# Sequence changes in a minibinder against a cobalamin biosynthesis protein

The binder covers a mixed surface of the target: a greasy patch formed by helices, flanked by loops and helix ends that carry charged and polar side chains. The target is the bifunctional adenosylcobalamin biosynthesis protein from Reinekea, possibly a single domain of it. The binder is a 75-residue helical minibinder. Structures and binding effects alike are a prediction model's plausible estimates; none has been measured.

Target sequence: MSWTVMAIITLVLGGIKSGKSKTGMNCIEQITDQPCIIATARRTDGEMGQRIDQHIAERGEHWQCIEAPLALADALTASQGPVLVDCLGTWVTNLLIEQPDQLQAEIDKLLSALIQRTDDTVLISNESGLGVIGIDKITRQFVDQLGLLNQAIASHAQRVCFCVAGIENWLKDTD

Starting binder sequence: MSLEEITRSNLKAFGFDYSEEQIEKLVEEAEKEFKNVKTREDIFEAALKLMRKFGDEDLYEPALHVFLQAYEQKQ

The two are predicted to dock like this:
């Protein structure tokens, strides 16, 4: 009996230098020959924008890039085919910097867009709750909001990976 | 909080294992770049410059937090 093909949500978590970016890229490359990245790093004009594109291009000429530093949910809704979101931590930070009053609304939109997508989505995010001691209000807001976002995505995801020291720990895997 | 305290707190929050010498250099450079942060939009350029000076791409997001926190405290 064949199972109906369903869009797969993959969440890749880790700290700095955990290998999470490599895991995320490998995941999307297993799905498609034409990987597309939705980059959340806020570009500045000129040299800085070219620098970010160079980092993506240096991984392979076949990668496409969409920039969505703030409007991530809209980018997900508009995108066709499998996508890699790199990364949720930076996206939340961008909103805290530029549109803090819109943070919750954009999170709600992202979750709705993600659940409704009919193509696979791989998301890279920070695991920020282990040992974080934030004495600043903004740091606590970031940790709390990203943590809740990670939990919400993980509850809908078929696959969840925790990367530590370049090792993939698949906490949830349904394929 | 001083910029040093903010920097050290965010390096810890993001799991950086920098030596004391690296942290001291980072704080010095962060202080130089923060002088150029007049608006919220300036935070992005300051963080990018700090990341480039240190040659560590993982520093970008913590640097955003350092400058955002310092900026908000100044308001």
């Amino acid at each position: 009996m064949s199972w109906t093909v369903m869009a797969i949500i993959t969440l890749v978590l880790g700290g700095i230098k955990s290998g999470k970016s490599k895991t995320g890229m490998n995941c999307i490359e297993q799905i498609t020959d034409q990987p597309c990245i939705i980059a959340t790093a806020r570009r500045t004009d000129g040299e800085m924008g070219q620098r970010i594109d160079q980092h993506i291009a240096e991984r392979g000429e076949h990668w496409q890039c969409i920039e969505a530093p703030l409007a991530l949910a809209d980018a997900l809704t508009a995108s066709q085919g499998p996508v890699l979101v790199d990364c949720l931590g930076t996206w939340v930070t961008n909103l805290l910097i530029e549109q803090p009053d819109q943070l919750q609304a954009e999170i709600d939109k992202l979750l709705s867009a993600l659940i409704q997508r009919t193509d696979d989505t791989v998301l890279i995010s920070n695991e920020s709750g282990l040992g974080v001691i934030g004495i600043d209000k903004i740091t606590r807001q970031f940790v709390d909001q990203l943590g809740l976002l990670n939990q919400a995505i993980a509850s809908h995801a078929q696959r969840v990976c925790f990367c530590v020291a370049g090792i993939e720990n698949w906490l949830k895997d349904t394929d | 909080m001083s910029l040093e305290e903010i920097t050290r707190s965010n390096l810890k929050a993001f799991g950086f294992d920098y030596s004391e010498e690296q942290i001291e250099k980072l704080v010095e450079e962060a202080e130089k770049e923060f002088k150029n942060v007049k608006t919220r939009e300036d935070i992005f350029e300051a963080a990018l410059k700090l990341m480039r000076k240190f040659g560590d791409e993982d520093l970008y997001e913590p640097a955003l937090h350092v400058f955002l926190q310092a900026y908000e405290q100044k308001q």

On the target, the nonpolar patch includes L96, I97, I138 and F142. Around it lie K17, R42, E47, E98 and D136, which are charged, and T93 and T139, which can hydrogen bond. The binder meets this surface mainly through helices 3 and 4, with helix 1 at one edge. Each mutant below is compared with the parent sequence, the best design so far.

## 1. Y60->S

Y60 sits on binder helix 4, where its ring lies at the margin of the interface, making only slight contact with target A41 and R42. The change to serine replaces a large aromatic side chain with a small polar one.

The mutant is predicted to weaken binding severely, so the parent sequence stays. S60 has no steady contact with the target. The likely reason is lost aromatic surface, although the modest contacts of Y60 do not fully explain so large an effect.

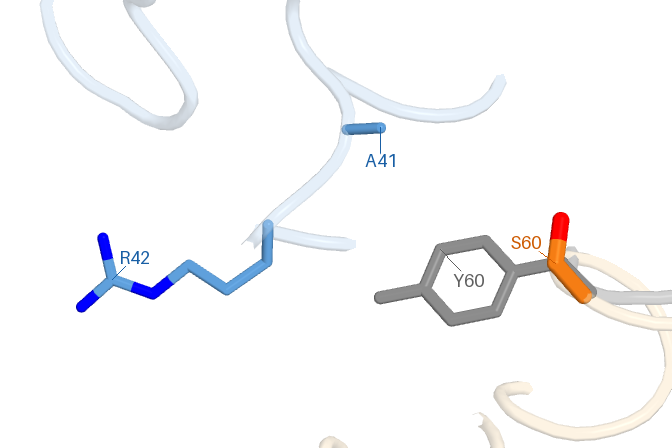
Close-up of Y60->S near target A41 and R42, with the old side chain gray, the new one orange and the target's residues blue. Each close-up shows one of several predicted models, with close polar atoms joined by dashes; the text goes by what most predictions agree on, which may be fewer bonds.

## 2. T39->N

T39 lies in the loop before binder helix 3 and has no steady target contact. The change to asparagine swaps one small polar residue for another, slightly larger one.

The change is predicted to be tolerated, with binding about the same, and the parent sequence is kept. N39 also stays clear of the target. Binder L48 loses its contact with target M48 in this model, apparently at little cost. A polar side chain pointing away from the target plausibly has little influence on binding.

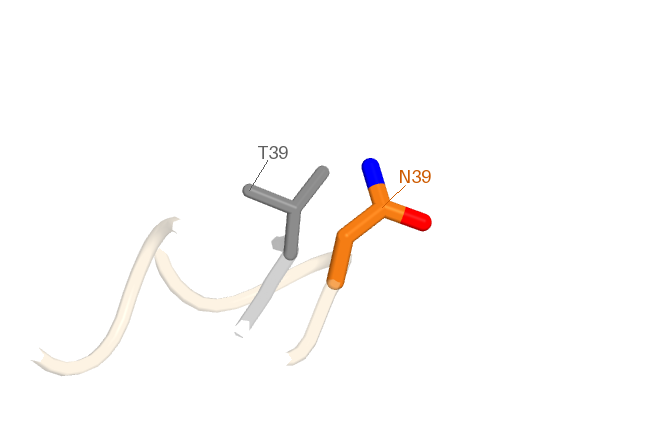
Close-up of T39->N, where no target residue is close enough to be drawn.

## 3. D58->Y

D58, near the start of binder helix 4, touches target I16 and forms a salt bridge with target K17. The change to tyrosine removes the negative charge and adds an aromatic ring.

The mutant is expected to reduce affinity, and the parent sequence remains in place. Y58 rests against both I16 and K17, but the salt bridge is gone, and neighbouring D56 loses its own bridge to K17. Contact with a lysine probably does not make up for lost opposite charge.

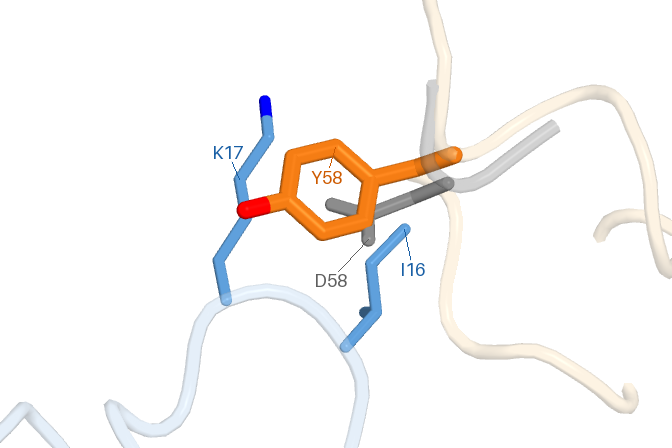
Close-up of D58->Y with target I16 and K17.

## 4. D56->W

D56 is in the loop leading into binder helix 4 and pairs with target K17 through a salt bridge. The change to tryptophan puts a bulky, uncharged side chain there.

The modelled interface deteriorates sharply, and the parent sequence is retained. W56 finds no steady contact, and the salt bridge from D58 to K17 disappears as well. The binder thus loses both acidic partners of K17, a likely reason for the decline.

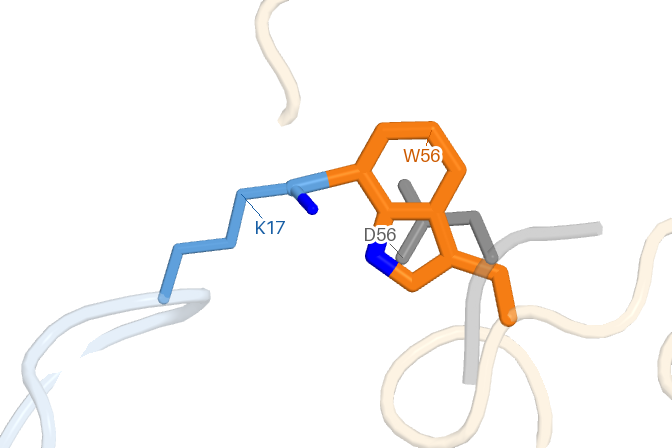
Close-up of D56->W near target K17.

## 5. F14->M and L64->E

This mutant carries two changes. F14, on binder helix 1, lies against target F142. L64, on helix 4, fits against target T93 and I97. Methionine replaces the first, keeping a nonpolar side chain without the ring; glutamate replaces the second, bringing a negative charge.

Together the changes are predicted to be highly damaging, and the parent sequence stands. The model no longer places the binder reliably, so new contacts cannot be read. A charge facing the nonpolar I97 is a plausible problem, but the separate contributions are unknown.

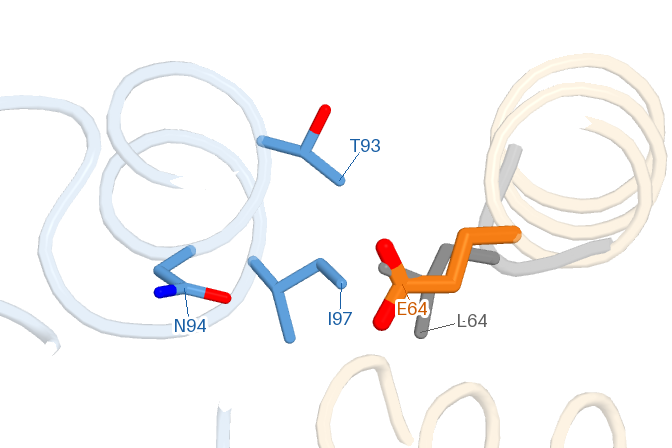
Close-up of L64->E with target T93, N94 and I97.

## 6. R40->P

R40, on binder helix 3, reaches the target backbone at L96 and I97 with hydrogen bonds and also lies against I97. The change to proline removes the long, charged side chain.

Binding is predicted to weaken drastically, leaving the parent sequence unchanged. The complex has no dependable modelled arrangement, so contacts for P40 are not available. Proline cannot supply the arginine's side-chain hydrogen bonds and tends to disrupt helices; either could account for the loss.

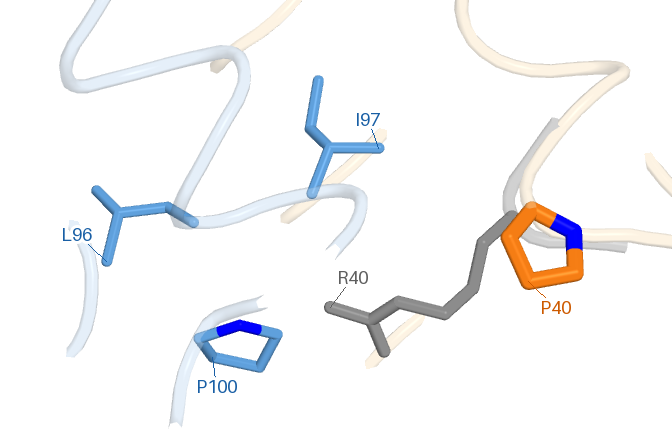
Close-up of R40->P laid onto the earlier design's pose, with target L96, I97 and P100.

## 7. I43->W and Y60->F

Here I43, on binder helix 3, changes to tryptophan, and Y60, on helix 4, changes to phenylalanine. I43 contacts target I97, while Y60 sits lightly beside A41 and R42. The first change adds bulk; the second removes only a hydroxyl group.

The pair is expected to reduce affinity greatly, and the parent sequence is not replaced. Again the model gives no trustworthy placement from which to read contacts. Tryptophan may be too large for the space beside I97, but the model does not separate its effect from that of F60.

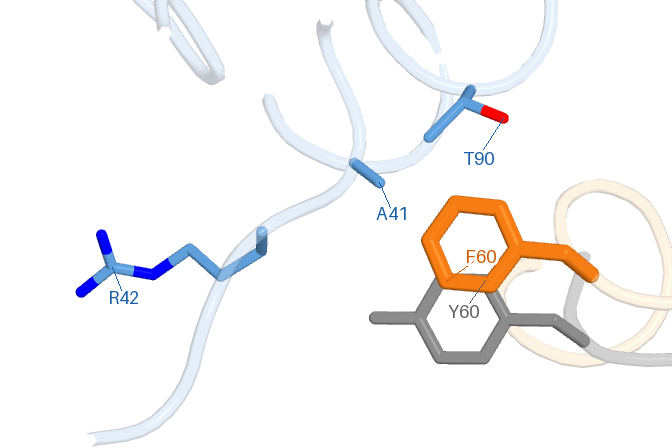
Close-up of Y60->F laid onto the earlier design's pose, with target A41, R42 and T90.

## 8. A13->F

A13 lies on binder helix 1, where its small methyl side chain makes only a marginal contact with target V132. The change to phenylalanine puts a large aromatic group at this edge of the interface.

The mutant is predicted to strengthen binding and becomes the new parent sequence. F13 now touches I135, T139, F142 and V143 on the target. The gain probably comes from burying more nonpolar surface against this largely greasy neighbourhood.

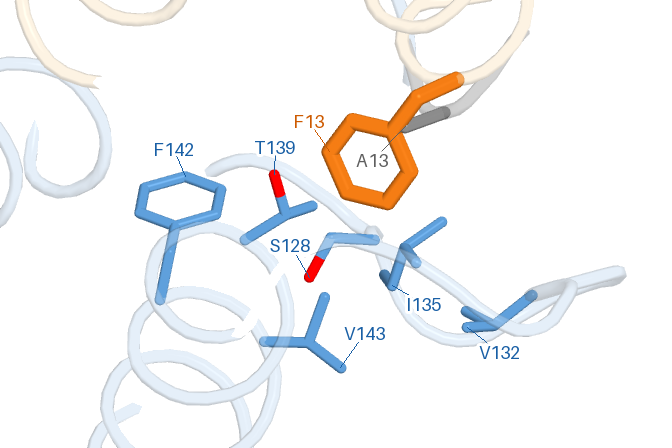
Close-up of A13->F with target S128, V132, I135, T139, F142 and V143.

## 9. L48->D and E61->L

With F13 in place, this mutant changes a residue on each of two binder helices. L48, on helix 3, lies against target E47 and M48; aspartate replaces it. E61, on helix 4, contacts G89 and hydrogen bonds to T93 and N126; leucine replaces it.

The combination is predicted to be advantageous, and both changes are carried forward in a new parent sequence. D48 hydrogen bonds to target T44, while L61 keeps contact with G89 and T93 without the earlier hydrogen bonds. A polar partner for T44 and a nonpolar side chain beside G89 may both suit the site, but the gain cannot be divided between them.

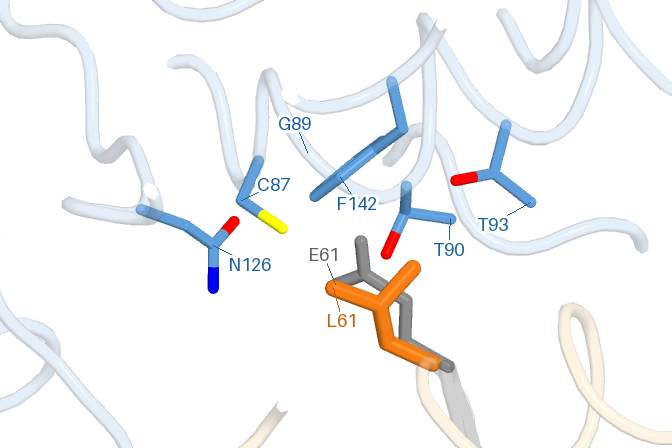
Close-up of E61->L with target C87, G89, T90, T93, N126 and F142.

## 10. F16->K and Q69->D

F16, in the loop after binder helix 1, contacts target I16. Q69, on helix 4, touches D136 and I138 and hydrogen bonds to T139. The changes introduce a positively charged lysine at the first position and a negatively charged aspartate at the second.

The modelled interface worsens by a wide margin, so the parent sequence holds. K16 still reaches I16, and D69 still hydrogen bonds to T139, but D69 now brings its negative charge close to that of D136. This repulsion is a plausible cost, though the lysine may contribute too. Binder D56 also loses its salt bridge with K17.

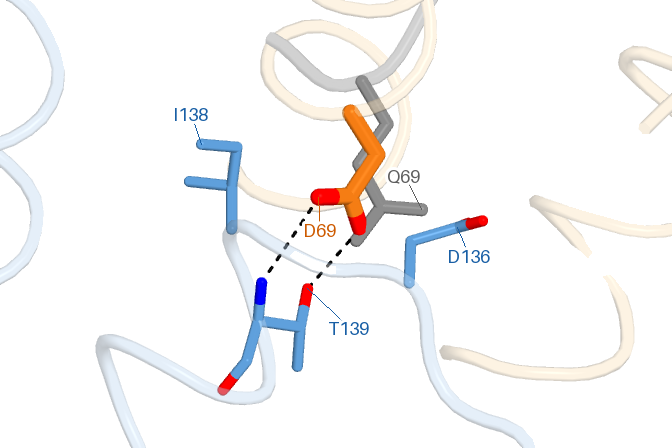
Close-up of Q69->D with target D136, I138 and T139.

## 11. R40->M and F44->N

Both changes are on binder helix 3. R40 hydrogen bonds to the target backbone at L96 and I97 and lies against I97. F44 covers R42, N94, I97 and E98. Methionine removes the arginine's charge, and asparagine replaces the aromatic ring with a small polar group.

A steep loss of affinity is expected, and the parent sequence persists. M40 keeps its contact with I97 but not the hydrogen bonds, while N44 retains only R42. Less polar anchoring and less aromatic cover plausibly act together, in unknown proportions.

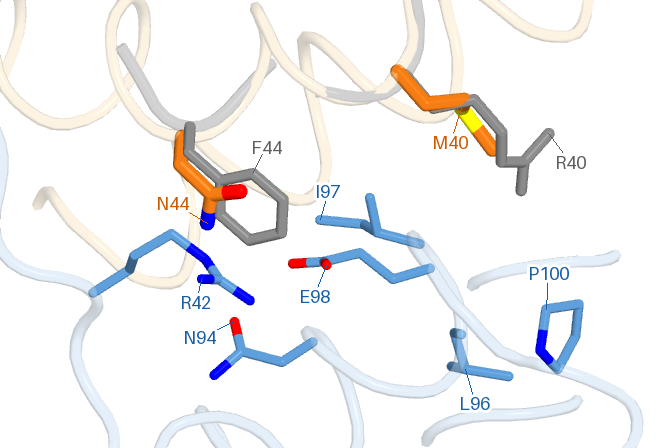
Close-up of R40->M and F44->N with target R42, N94, L96, I97, E98 and P100.

## 12. K12->E and Q69->I

K12, on binder helix 1, has no steady target contact; its change to glutamate reverses the charge. Q69, on helix 4, contacts D136 and I138 and hydrogen bonds to T139; its change to isoleucine makes it nonpolar.

Binding is predicted to stay about level, and the parent sequence is kept. E12 touches V132 here, and I69 still covers D136 and I138 despite losing the hydrogen bond to T139. Retained nonpolar contact with I138 may offset that loss.

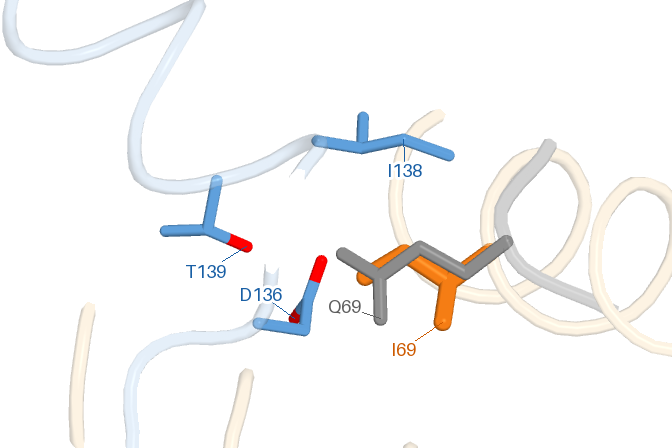
Close-up of Q69->I with target D136, I138 and T139.

## 13. L61->I and Q69->H

Both changes fall on binder helix 4. L61 touches target G89 and T93, and isoleucine gives it a differently branched nonpolar side chain. Q69 contacts D136 and I138 and hydrogen bonds to T139, and histidine gives it a ring.

The mutant is predicted to weaken binding, and the parent sequence stays in force. I61 meets G89, T90 and F142 but leaves T93, while H69 hydrogen bonds to D136 instead of T139. Elsewhere, D48 loses its hydrogen bond to T44, and R40 loses the one to the L96 backbone. These lost polar contacts may matter, but the model does not show which change is responsible.

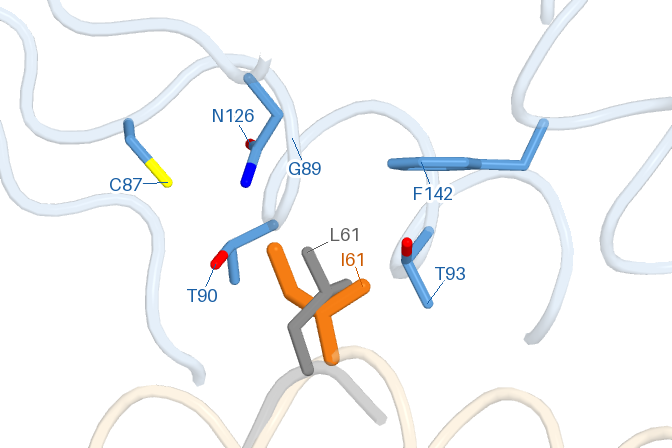
Close-up of L61->I with target C87, G89, T90, T93, N126 and F142.

## 14. F44->E and E45->H

These neighbours sit on binder helix 3. F44 lies over target R42, N94, I97 and E98, whereas E45 makes only glancing contact with T44. Glutamate brings a negative charge to the first position, and histidine removes one from the second.

The paired changes are predicted to be damaging, and the parent sequence is unchanged. E44 still touches R42, I97 and E98, but its charge sits near the matching charge of E98. That repulsion, with the loss of the aromatic ring, is a reasonable explanation. H45 remains peripheral, though its effect is not isolated.

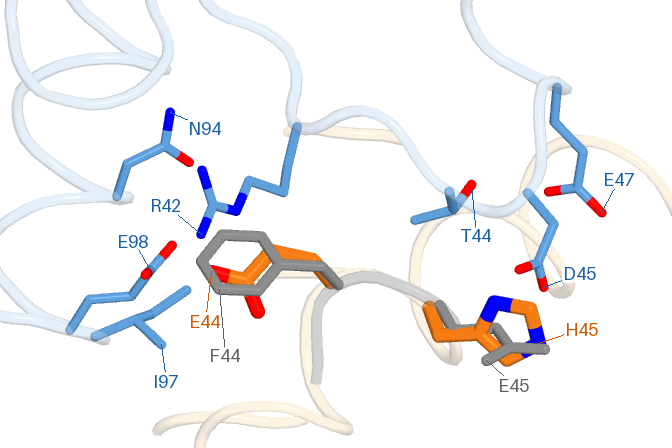
Close-up of F44->E and E45->H with target R42, T44, D45, E47, N94, I97 and E98.

## 15. R40->S and H65->W

R40, on binder helix 3, hydrogen bonds to the backbone of target L96 and I97. H65, on helix 4, hydrogen bonds to T93 and touches F142. Serine shortens the first side chain, and tryptophan enlarges the second.

The modelled interface deteriorates heavily, so the parent sequence remains. W65 keeps the hydrogen bond to T93 and spreads over L96, I138, T139 and F142, yet S40 has only a faint contact with I97. The added aromatic contact evidently does not rescue the mutant, and the missing arginine hydrogen bonds are a likely contributor.

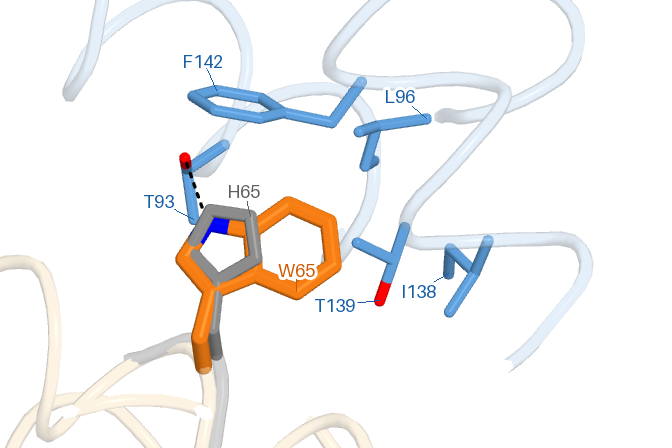
Close-up of H65->W with target T93, L96, I138, T139 and F142.

## 16. K12->E

This mutant tests the helix 1 change alone. K12 has no steady target contact in the parent sequence, and glutamate reverses its charge.

The change is predicted to be neutral, with affinity about the same, and the parent sequence is not replaced. E12 also lacks a steady contact, which plausibly explains why even a reversed charge has little effect.

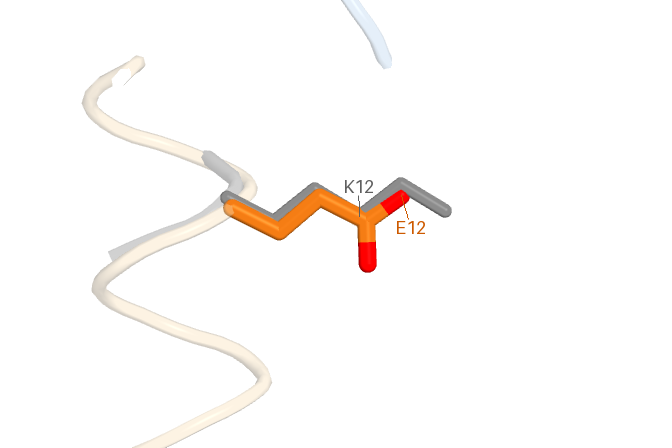
Close-up of K12->E, where no target residue is close enough to be drawn.

## The final design

The best design carries A13->F, L48->D and E61->L. Its binding is predicted to be far stronger than that of the starting design, and its interface is modelled with confidence.

Final binder sequence: MSLEEITRSNLKFFGFDYSEEQIEKLVEEAEKEFKNVKTREDIFEAADKLMRKFGDEDLYLPALHVFLQAYEQKQ

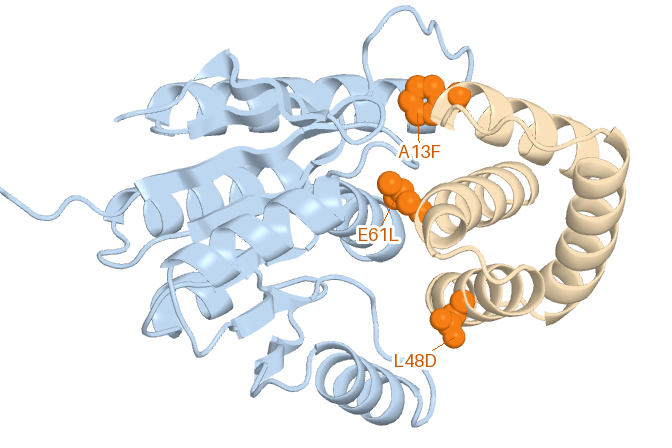
The whole final complex, with the target pale blue, the binder pale orange and the side chains that differ from the start shown as orange spheres.

## What this target wants from a binder

The predictions favor nonpolar side chains over the greasy centre of the site. Binder I43, L64 and L68 meet I97 there, and F44 covers both I97 and its surroundings. Changes at 43, 44 and 64 all accompany losses, but always alongside another change, so their individual importance remains uncertain. At the helix 1 edge, the evidence is cleaner: a large aromatic at position 13 is favored beside T139, F142 and V143.

Polar anchors matter around that centre. Position 40 favors arginine, which hydrogen bonds to the backbone of L96 and I97; proline alone is strongly unfavorable, and methionine and serine appear only in losing pairs. Positions 56 and 58 favor acidic side chains facing K17, since replacing either with an aromatic is predicted to hurt. Y60 is best kept: serine alone is costly, though its contacts do not fully show why.

Position 48 accepts aspartate near T44, and position 61 accepts leucine near G89 and T93, but their shared gain leaves each one's share open. Position 69 appears to tolerate isoleucine, since its pairing with the neutral K12->E change costs little. Aspartate there is less promising because it faces D136. Positions 12 and 39, away from the target, leave room for variation. Above all, the predictions advise against placing negative charge beside D136 or E98, and against giving up the arginine at 40 or the acids facing K17.